# Shaping a Minibinder to a MarR Family Regulator

A tyrosine near the target's amino terminus marked one end of the binding site, which continued along a leucine-bearing helix and across neighboring loops and strands. The target was a MarR family transcriptional regulator from Bacillaceae, and the binder was a helical protein of 69 residues.

Target: MSYEEYRVFLKLLGKLDFENYIRVTQTEIAKELGMKQPSVARAIKGLLEQDIIRKGPKVGNSNTYRLNPMIGHKGQGINKTKKEYEHLKRIK

Starting binder: NEEEERERRRMRTILFYYDMAISFAKKNGISKMEDDFAKKAEKRLKKYSKSDDEFVSTMSRKLLKELKQ

Here is the predicted structure of the unmutated complex.
């Protein structure tokens, strides 16, 4: 994940609603981050290609995105942290 | 029970994304998180830290400490 992708990713997480959908325009992202619109478009494309986010339906004139609901099932980061915690309890 | 399980799954998904974002910042020496993310994440993590689900509450406290570093 590139730095431009990371900046856009954090902005999207900050706009998450209670249904795990994100309603935001690329123009809005560009303005708030001080990025050029082509750079925002590339970052979103990269996030979609990496399956970090997925497209949602349009709401009015706004594109929506959503989190990948399967990413938690892979559980690699969270499961690894839990295992590290359990090993600490058994230190001799 | 169905609503409780859906809520737990939602919380776990959000916590995974927060872990990814904060871990990336640490790995790359990023000291300042974006303002909108940081504000909302702190509020949500404080709420999640009071969850009856031990995994959610434990992970939320861990991430809250990491976010404030």
């Amino acid at each position: 994940m590139s730095y431009e992708e990371y900046r856009v990713f954090l902005k999207l997480l900050g706009k998450l609603d209670f249904e795990n959908y994100i309603r935001v325009t690329q123009t809005e992202i560009a303005k708030e981050l001080g990025m050029k619109q082509p750079s925002v478009a590339r970052a979103i494309k990269g996030l979609l290609e990496q399956d970090i986010i997925r497209k949602g339906p349009k709401v009015g004139n706004s594109n929506t995105y959503r989190l990948n609901p399967m990413i938690g099932h892979k559980g690699q980061g969270i499961n690894k942290t839990k295992k590290e915690y359990e090993h600490l309890k058994r230190i001799k | 029970n169905e609503e409780e399980e859906r809520e737990r799954r939602r919380m776990r998904t959000i916590l995974f994304y927060y872990d990814m974002a904060i871990s990336f910042a640490k790995k790359n020496g990023i000291s300042k998180m974006e303002d909108d993310f940081a504000k909302k994440a702190e509020k949500r993590l404080k709420k999640y830290s009071k969850s009856d689900d031990e995994f959610v509450s434990t992970m939320s406290r861990k991430l809250l400490k990491e976010l404030k570093q």

All structures and all changes in binding came from computation, not experiment. Each mutant was compared with the parent sequence, the best design at that point. Residues belong to the binder unless assigned to the target.

## 1. F24Y/R44F

F24, in the first helix, lay against target M1 and Y6, while R44, in the second, grazed target L16. Predicted affinity increased, and both mutations were carried forward. Y24 kept the ring contacts and added a hydrogen bond to the target's M1 backbone, whereas F44 found no lasting partner. The new bond plausibly helped, although neither mutation was tested alone.

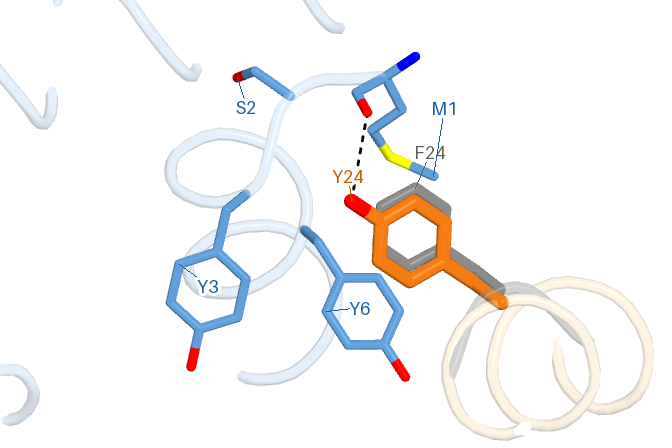
F24Y beside target M1, S2, Y3 and Y6, with the old side chain gray, the new one orange and target residues blue. In every panel, a dashed line is a polar contact in that particular model; the text goes by what most predictions agree on, which may be fewer bonds.

## 2. R10D/M33Y

First-helix R10 hydrogen-bonded to the backbone of target F18 and touched target E19 and N20; loop residue M33 covered target L10. The mutant underperformed in silico. D10 lost contact, and Y33 only brushed target Y6. A short, acidic side chain probably suited the neighborhood of target E19 poorly.

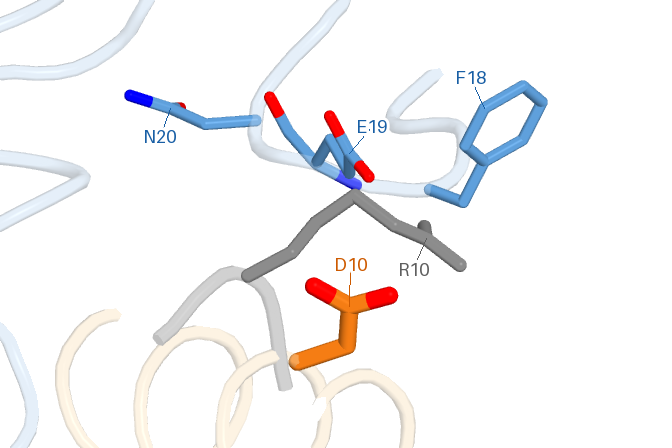
R10D with target F18, E19 and N20.

## 3. A21I/K40R

A21, in the first helix, hydrogen-bonded through its backbone to target Y6. Second-helix K40 rested on target G14 and L16, bonding to the latter's backbone. Predicted affinity decreased sharply, and no reliable complex emerged. Branched isoleucine may have crowded a close approach between the chains, though arginine could also have contributed.

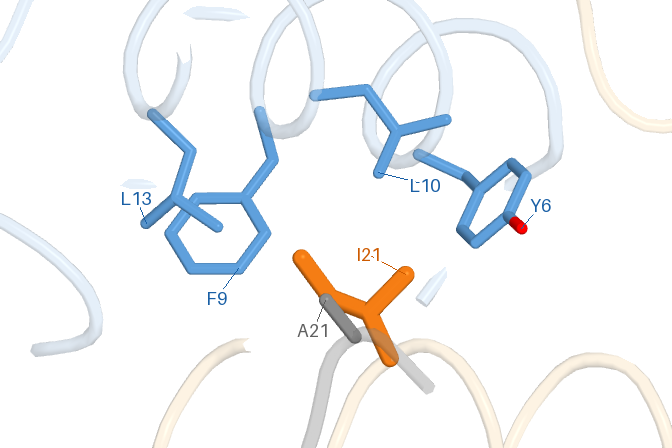
A21I with target Y6, F9, L10 and L13.

## 4. Y17A/Y24F

First-helix Y17 contacted target F9, L13, I52, L67 and I71 and hydrogen-bonded to the backbone at target I52 and N68. Y24 bonded to target M1. The mutant was predicted to bind far worse, with no dependable placement. Both mutations removed hydrogen-bonding groups, so their effects could not be separated.

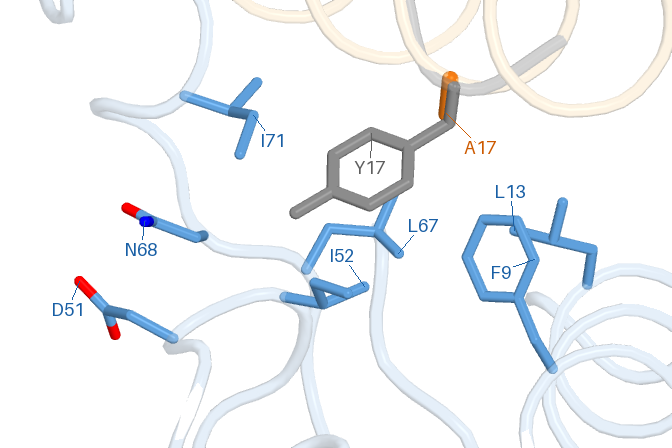
Y17A with target F9, L13, I52, L67, N68 and I71.

## 5. D19Q/Y24V

D19, in the first helix, sat near the like-charged target E84, and Y24 lay on target M1 and Y6. This pair underperformed badly in silico, leaving the binding mode uncertain. Glutamine should have eased the repulsion, so valine's lack of both ring and hydroxyl seemed the likelier cause.

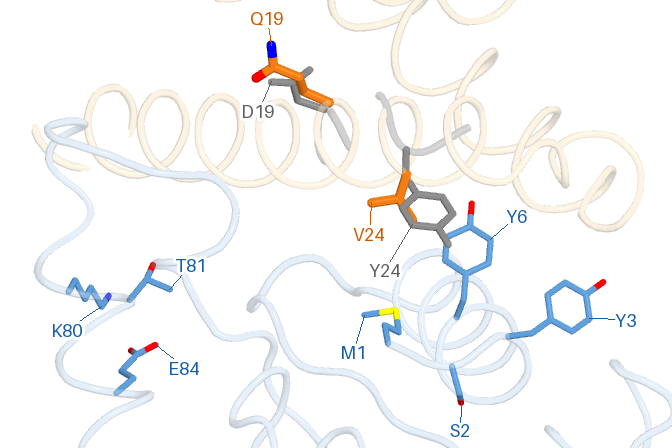
Y24V and D19Q with target M1, Y6, T81 and E84.

## 6. I14A/Y17L

First-helix I14 touched target N20, while Y17 occupied the hydrophobic patch around target L67. A steep decrease in predicted affinity followed, and the binder could not be placed with confidence. Alanine may have fallen short of target N20, or leucine's branched shape may have fitted the patch poorly.

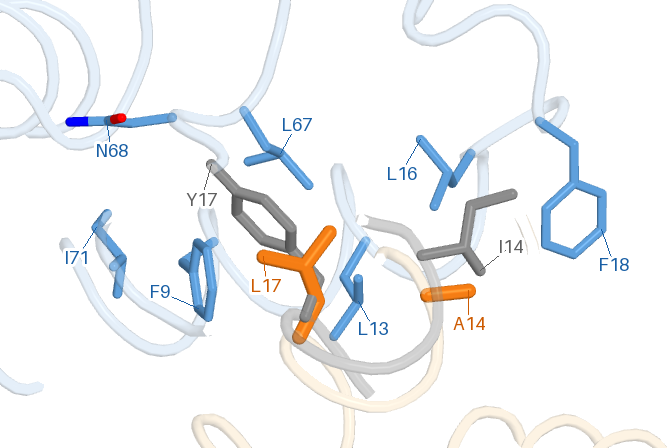
Y17L and I14A with target F9, L13, L16, L67 and I71.

## 7. R10Y/E54D

R10 bonded to the target's F18 backbone, and third-helix E54 touched target Y85. The mutant was predicted to bind worse. Y10 contacted target N20 without that bond, and the shorter D54 lost its partner. As with R10D, contacts from T13 and I14 also disappeared, suggesting that arginine helped seat this stretch.

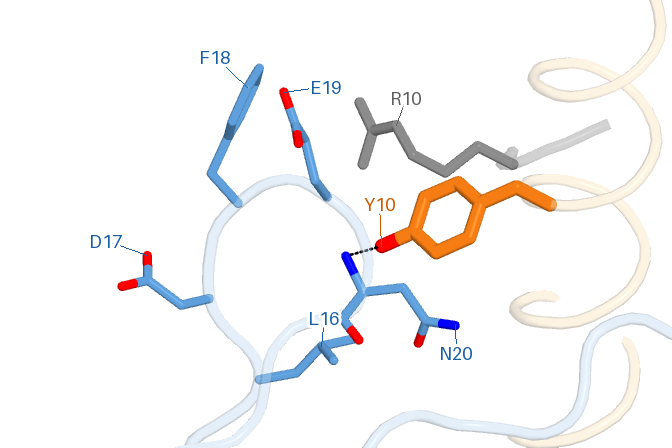
R10Y with target F18, E19 and N20.

## 8. Y17A/M33L

Y17 still spanned the patch from target F9 to I71, and M33 covered target L10. The mutant outperformed the parent sequence in silico and replaced it. A17 touched target L13 and L67, and L33 lightly met target Y6 and L10. T13 gained a contact with target P69, and Y18 with target L13, perhaps because the smaller residue let the helix settle differently. The large tyrosine was thus dispensable here, which cast suspicion on Y24F in mutant 4.

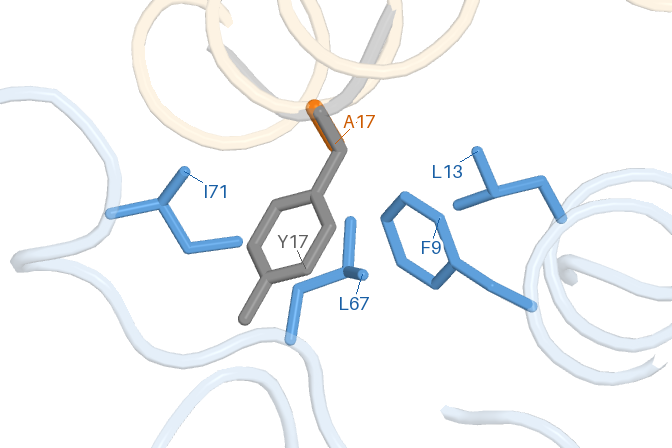
Y17A with target F9, L13, L67 and I71.

## 9. I14T/D19R

I14 now leaned on target L16, while D19 had no persistent partner. Predicted affinity increased, and this mutant became the parent sequence. T14 hydrogen-bonded to target N20, and R19 just reached target G72. Threonine, branched like isoleucine but polar, appeared to suit the asparagine; arginine may also have complemented the nearby target E84, although no salt bridge appeared.

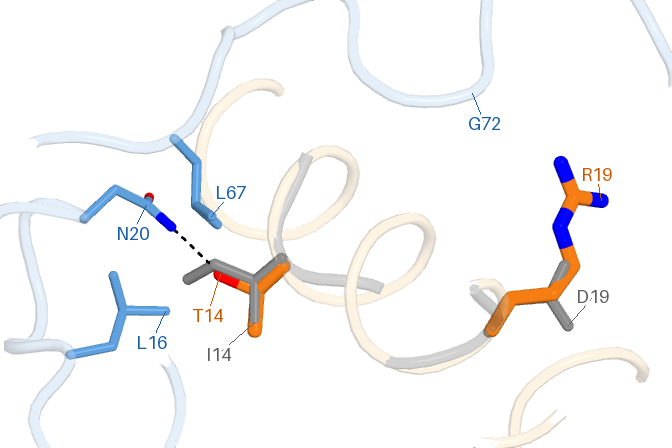
I14T and D19R with target L16, N20, L67 and G72.

## 10. R19F/Y24F

R19 grazed target G72, and Y24 bonded to the target's M1 backbone. In silico, the mutant underperformed by a wide margin. F19 skimmed target T81 and E84, while F24 retained the ring contacts without the bond. The missing hydroxyl was again a suspect, alongside the lost positive charge.

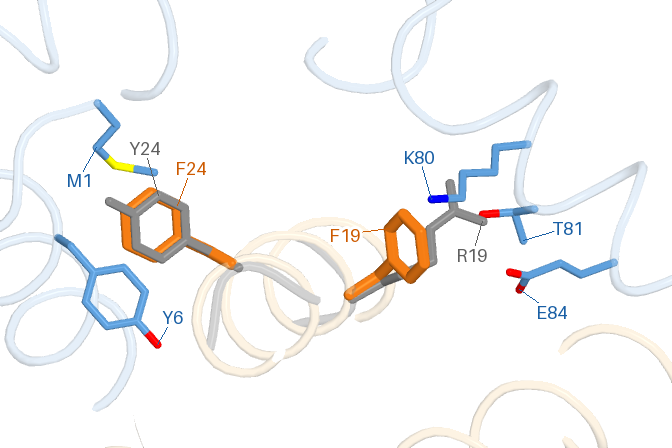
Y24F and R19F with target M1, Y6, T81 and E84.

## 11. E7A/D36E

First-helix E7 made no sustained contact, and second-helix D36 lightly touched target K11 and G14. Predicted affinity decreased greatly, and no trustworthy arrangement was found. Such marginal contacts did not explain the result.

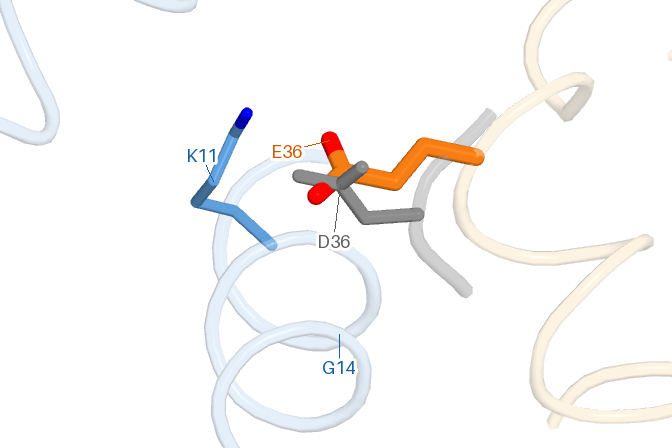
D36E with target K11 and G14.

## 12. Y24L/I30V

Y24 lay on target M1 and Y6, and loop residue I30 met target Y3 and Y6. The mutant was predicted to bind much worse and lacked a reliable orientation. Shrinking both side chains probably weakened the enclosure of target Y6, and leucine offered no hydroxyl.

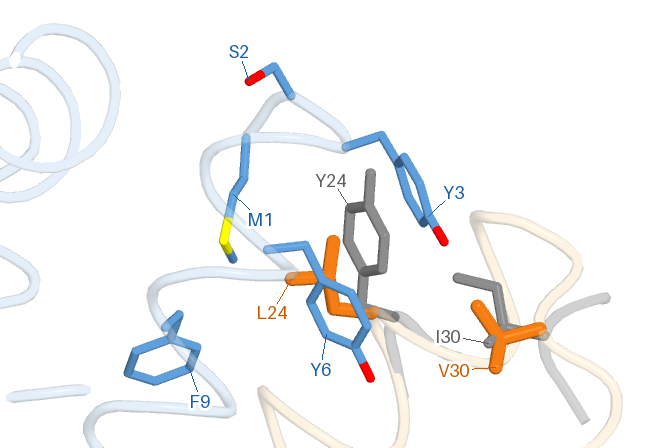
Y24L and I30V with target M1, Y3, Y6 and F9.

## 13. R19L/L33A

R19 sat at the margin beside target G72, while L33 had come to rest on target L10. The pair severely underperformed in silico, without a well-defined complex. Alanine may have left target L10 uncovered, though the charge at position 19 was removed too.

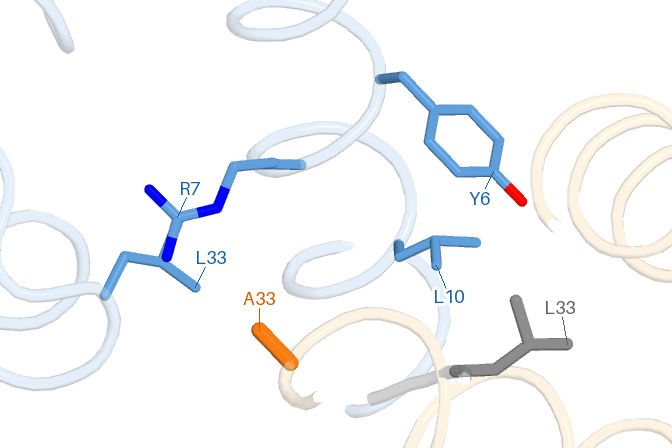
L33A with target Y6, R7 and L10.

## 14. A25F/F37I

First-helix A25 brushed target Y6, and second-helix F37 covered target L10 and L13. Predicted affinity decreased markedly, with no credible placement. Added bulk at position 25 may have caused crowding, while isoleucine may have covered the leucines less fully than a broad ring.

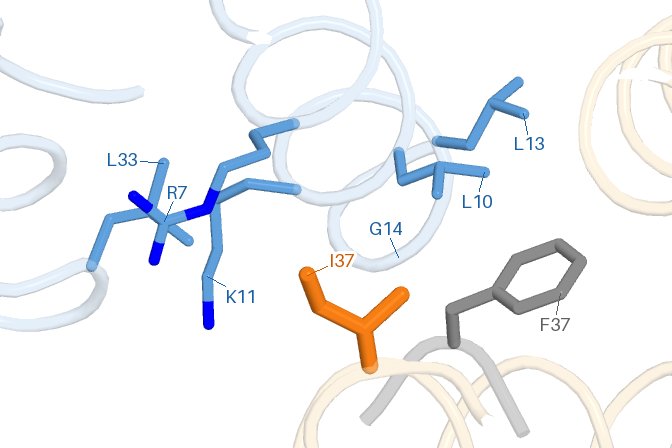
F37I with target L10, K11, L13 and G14.

## 15. E7I/Y24W

E7 had no regular partner, whereas Y24 both contacted and hydrogen-bonded to target M1. The mutant was predicted to bind worse. I7 remained unengaged; W24 spread across target M1, S2, Y3 and Y6 but lost the bond. Broader contact apparently did not replace a well-placed hydroxyl.

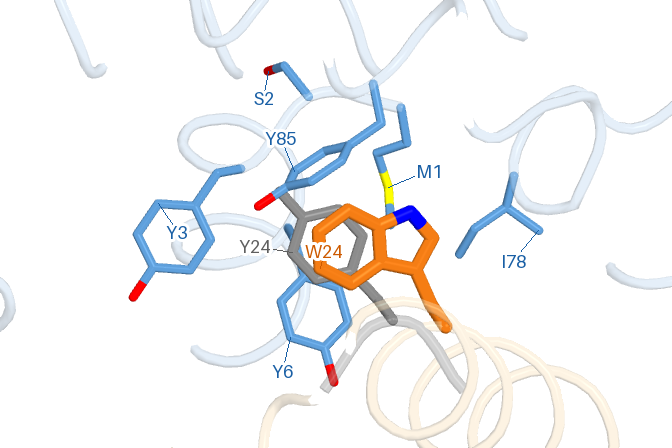
Y24W with target M1, S2, Y3 and Y6.

## 16. F16M/Y18W

In the first helix, F16 rested on target I71 and H73, and Y18 grazed target L13. This mutant heavily underperformed in silico. M16 scarcely reached target I71, W18 pressed on target L13, and the binder shifted. E34 lost its salt bridge to target K11, and F37 its contact with target L13, possibly displaced by the tryptophan.

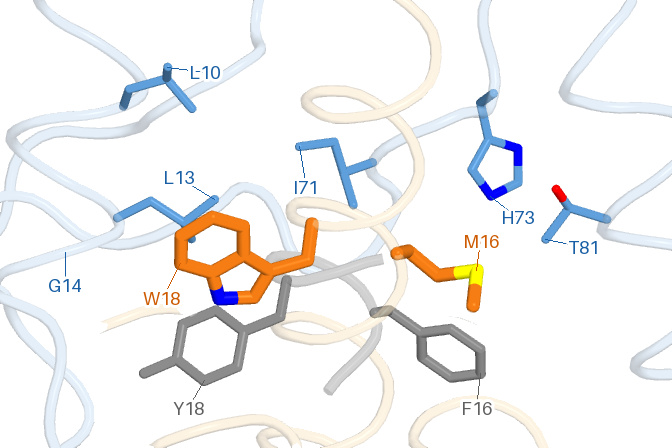
F16M and Y18W with target L10, L13, I71 and H73.

## 17. A21S/L33M

A21 bonded through its backbone to target Y6, and L33 contacted target L10. A large decrease in predicted affinity resulted, and the binding mode was unresolved. Methionine had been tolerated in earlier designs, so a polar serine in greasy surroundings seemed the likelier problem.

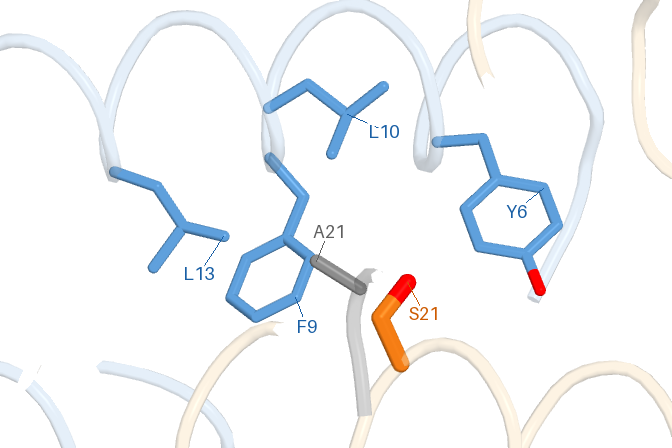
A21S with target Y6, F9, L10 and L13.

## What the target wanted

Mutant 9 was the best design, carrying I14T/Y17A/D19R/F24Y/M33L/R44F. It was predicted to bind far better than the starting binder, with a confidently modelled interface.

Final binder: NEEEERERRRMRTTLFAYRMAISYAKKNGISKLEDDFAKKAEKFLKKYSKSDDEFVSTMSRKLLKELKQ

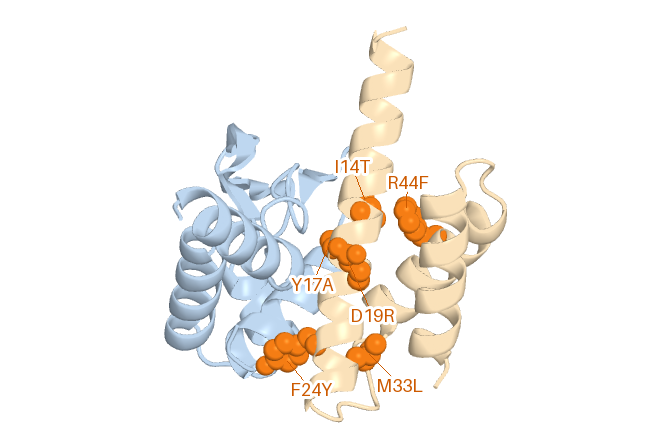
The final complex, with the target pale blue, the binder pale orange and side chains that differ from the start as orange spheres.

The predictions favored a hydrophobic face with precisely placed polar groups, although paired mutations left individual contributions uncertain. Around target Y6, they favored Y24, whose hydroxyl could reach the target's M1 backbone, together with I30 and a small, nonpolar A21. Aliphatic L33 and aromatic F37 covered target L10. Around target L67 and I71, the preferred combination was a small A17 flanked by T13, aromatic F16 and flexible, hydrophobic M20.

At the edges, the predictions favored a long, basic R10 by target E19, a hydrogen-bonding T14 at target N20, acidic E34 opposite target K11, K40 at the target's L16 backbone, and arginine at position 19. They argued against replacing Y24 or R10, adding bulk at positions 18, 21 or 25, and trimming the side chains that covered target Y6 and L10.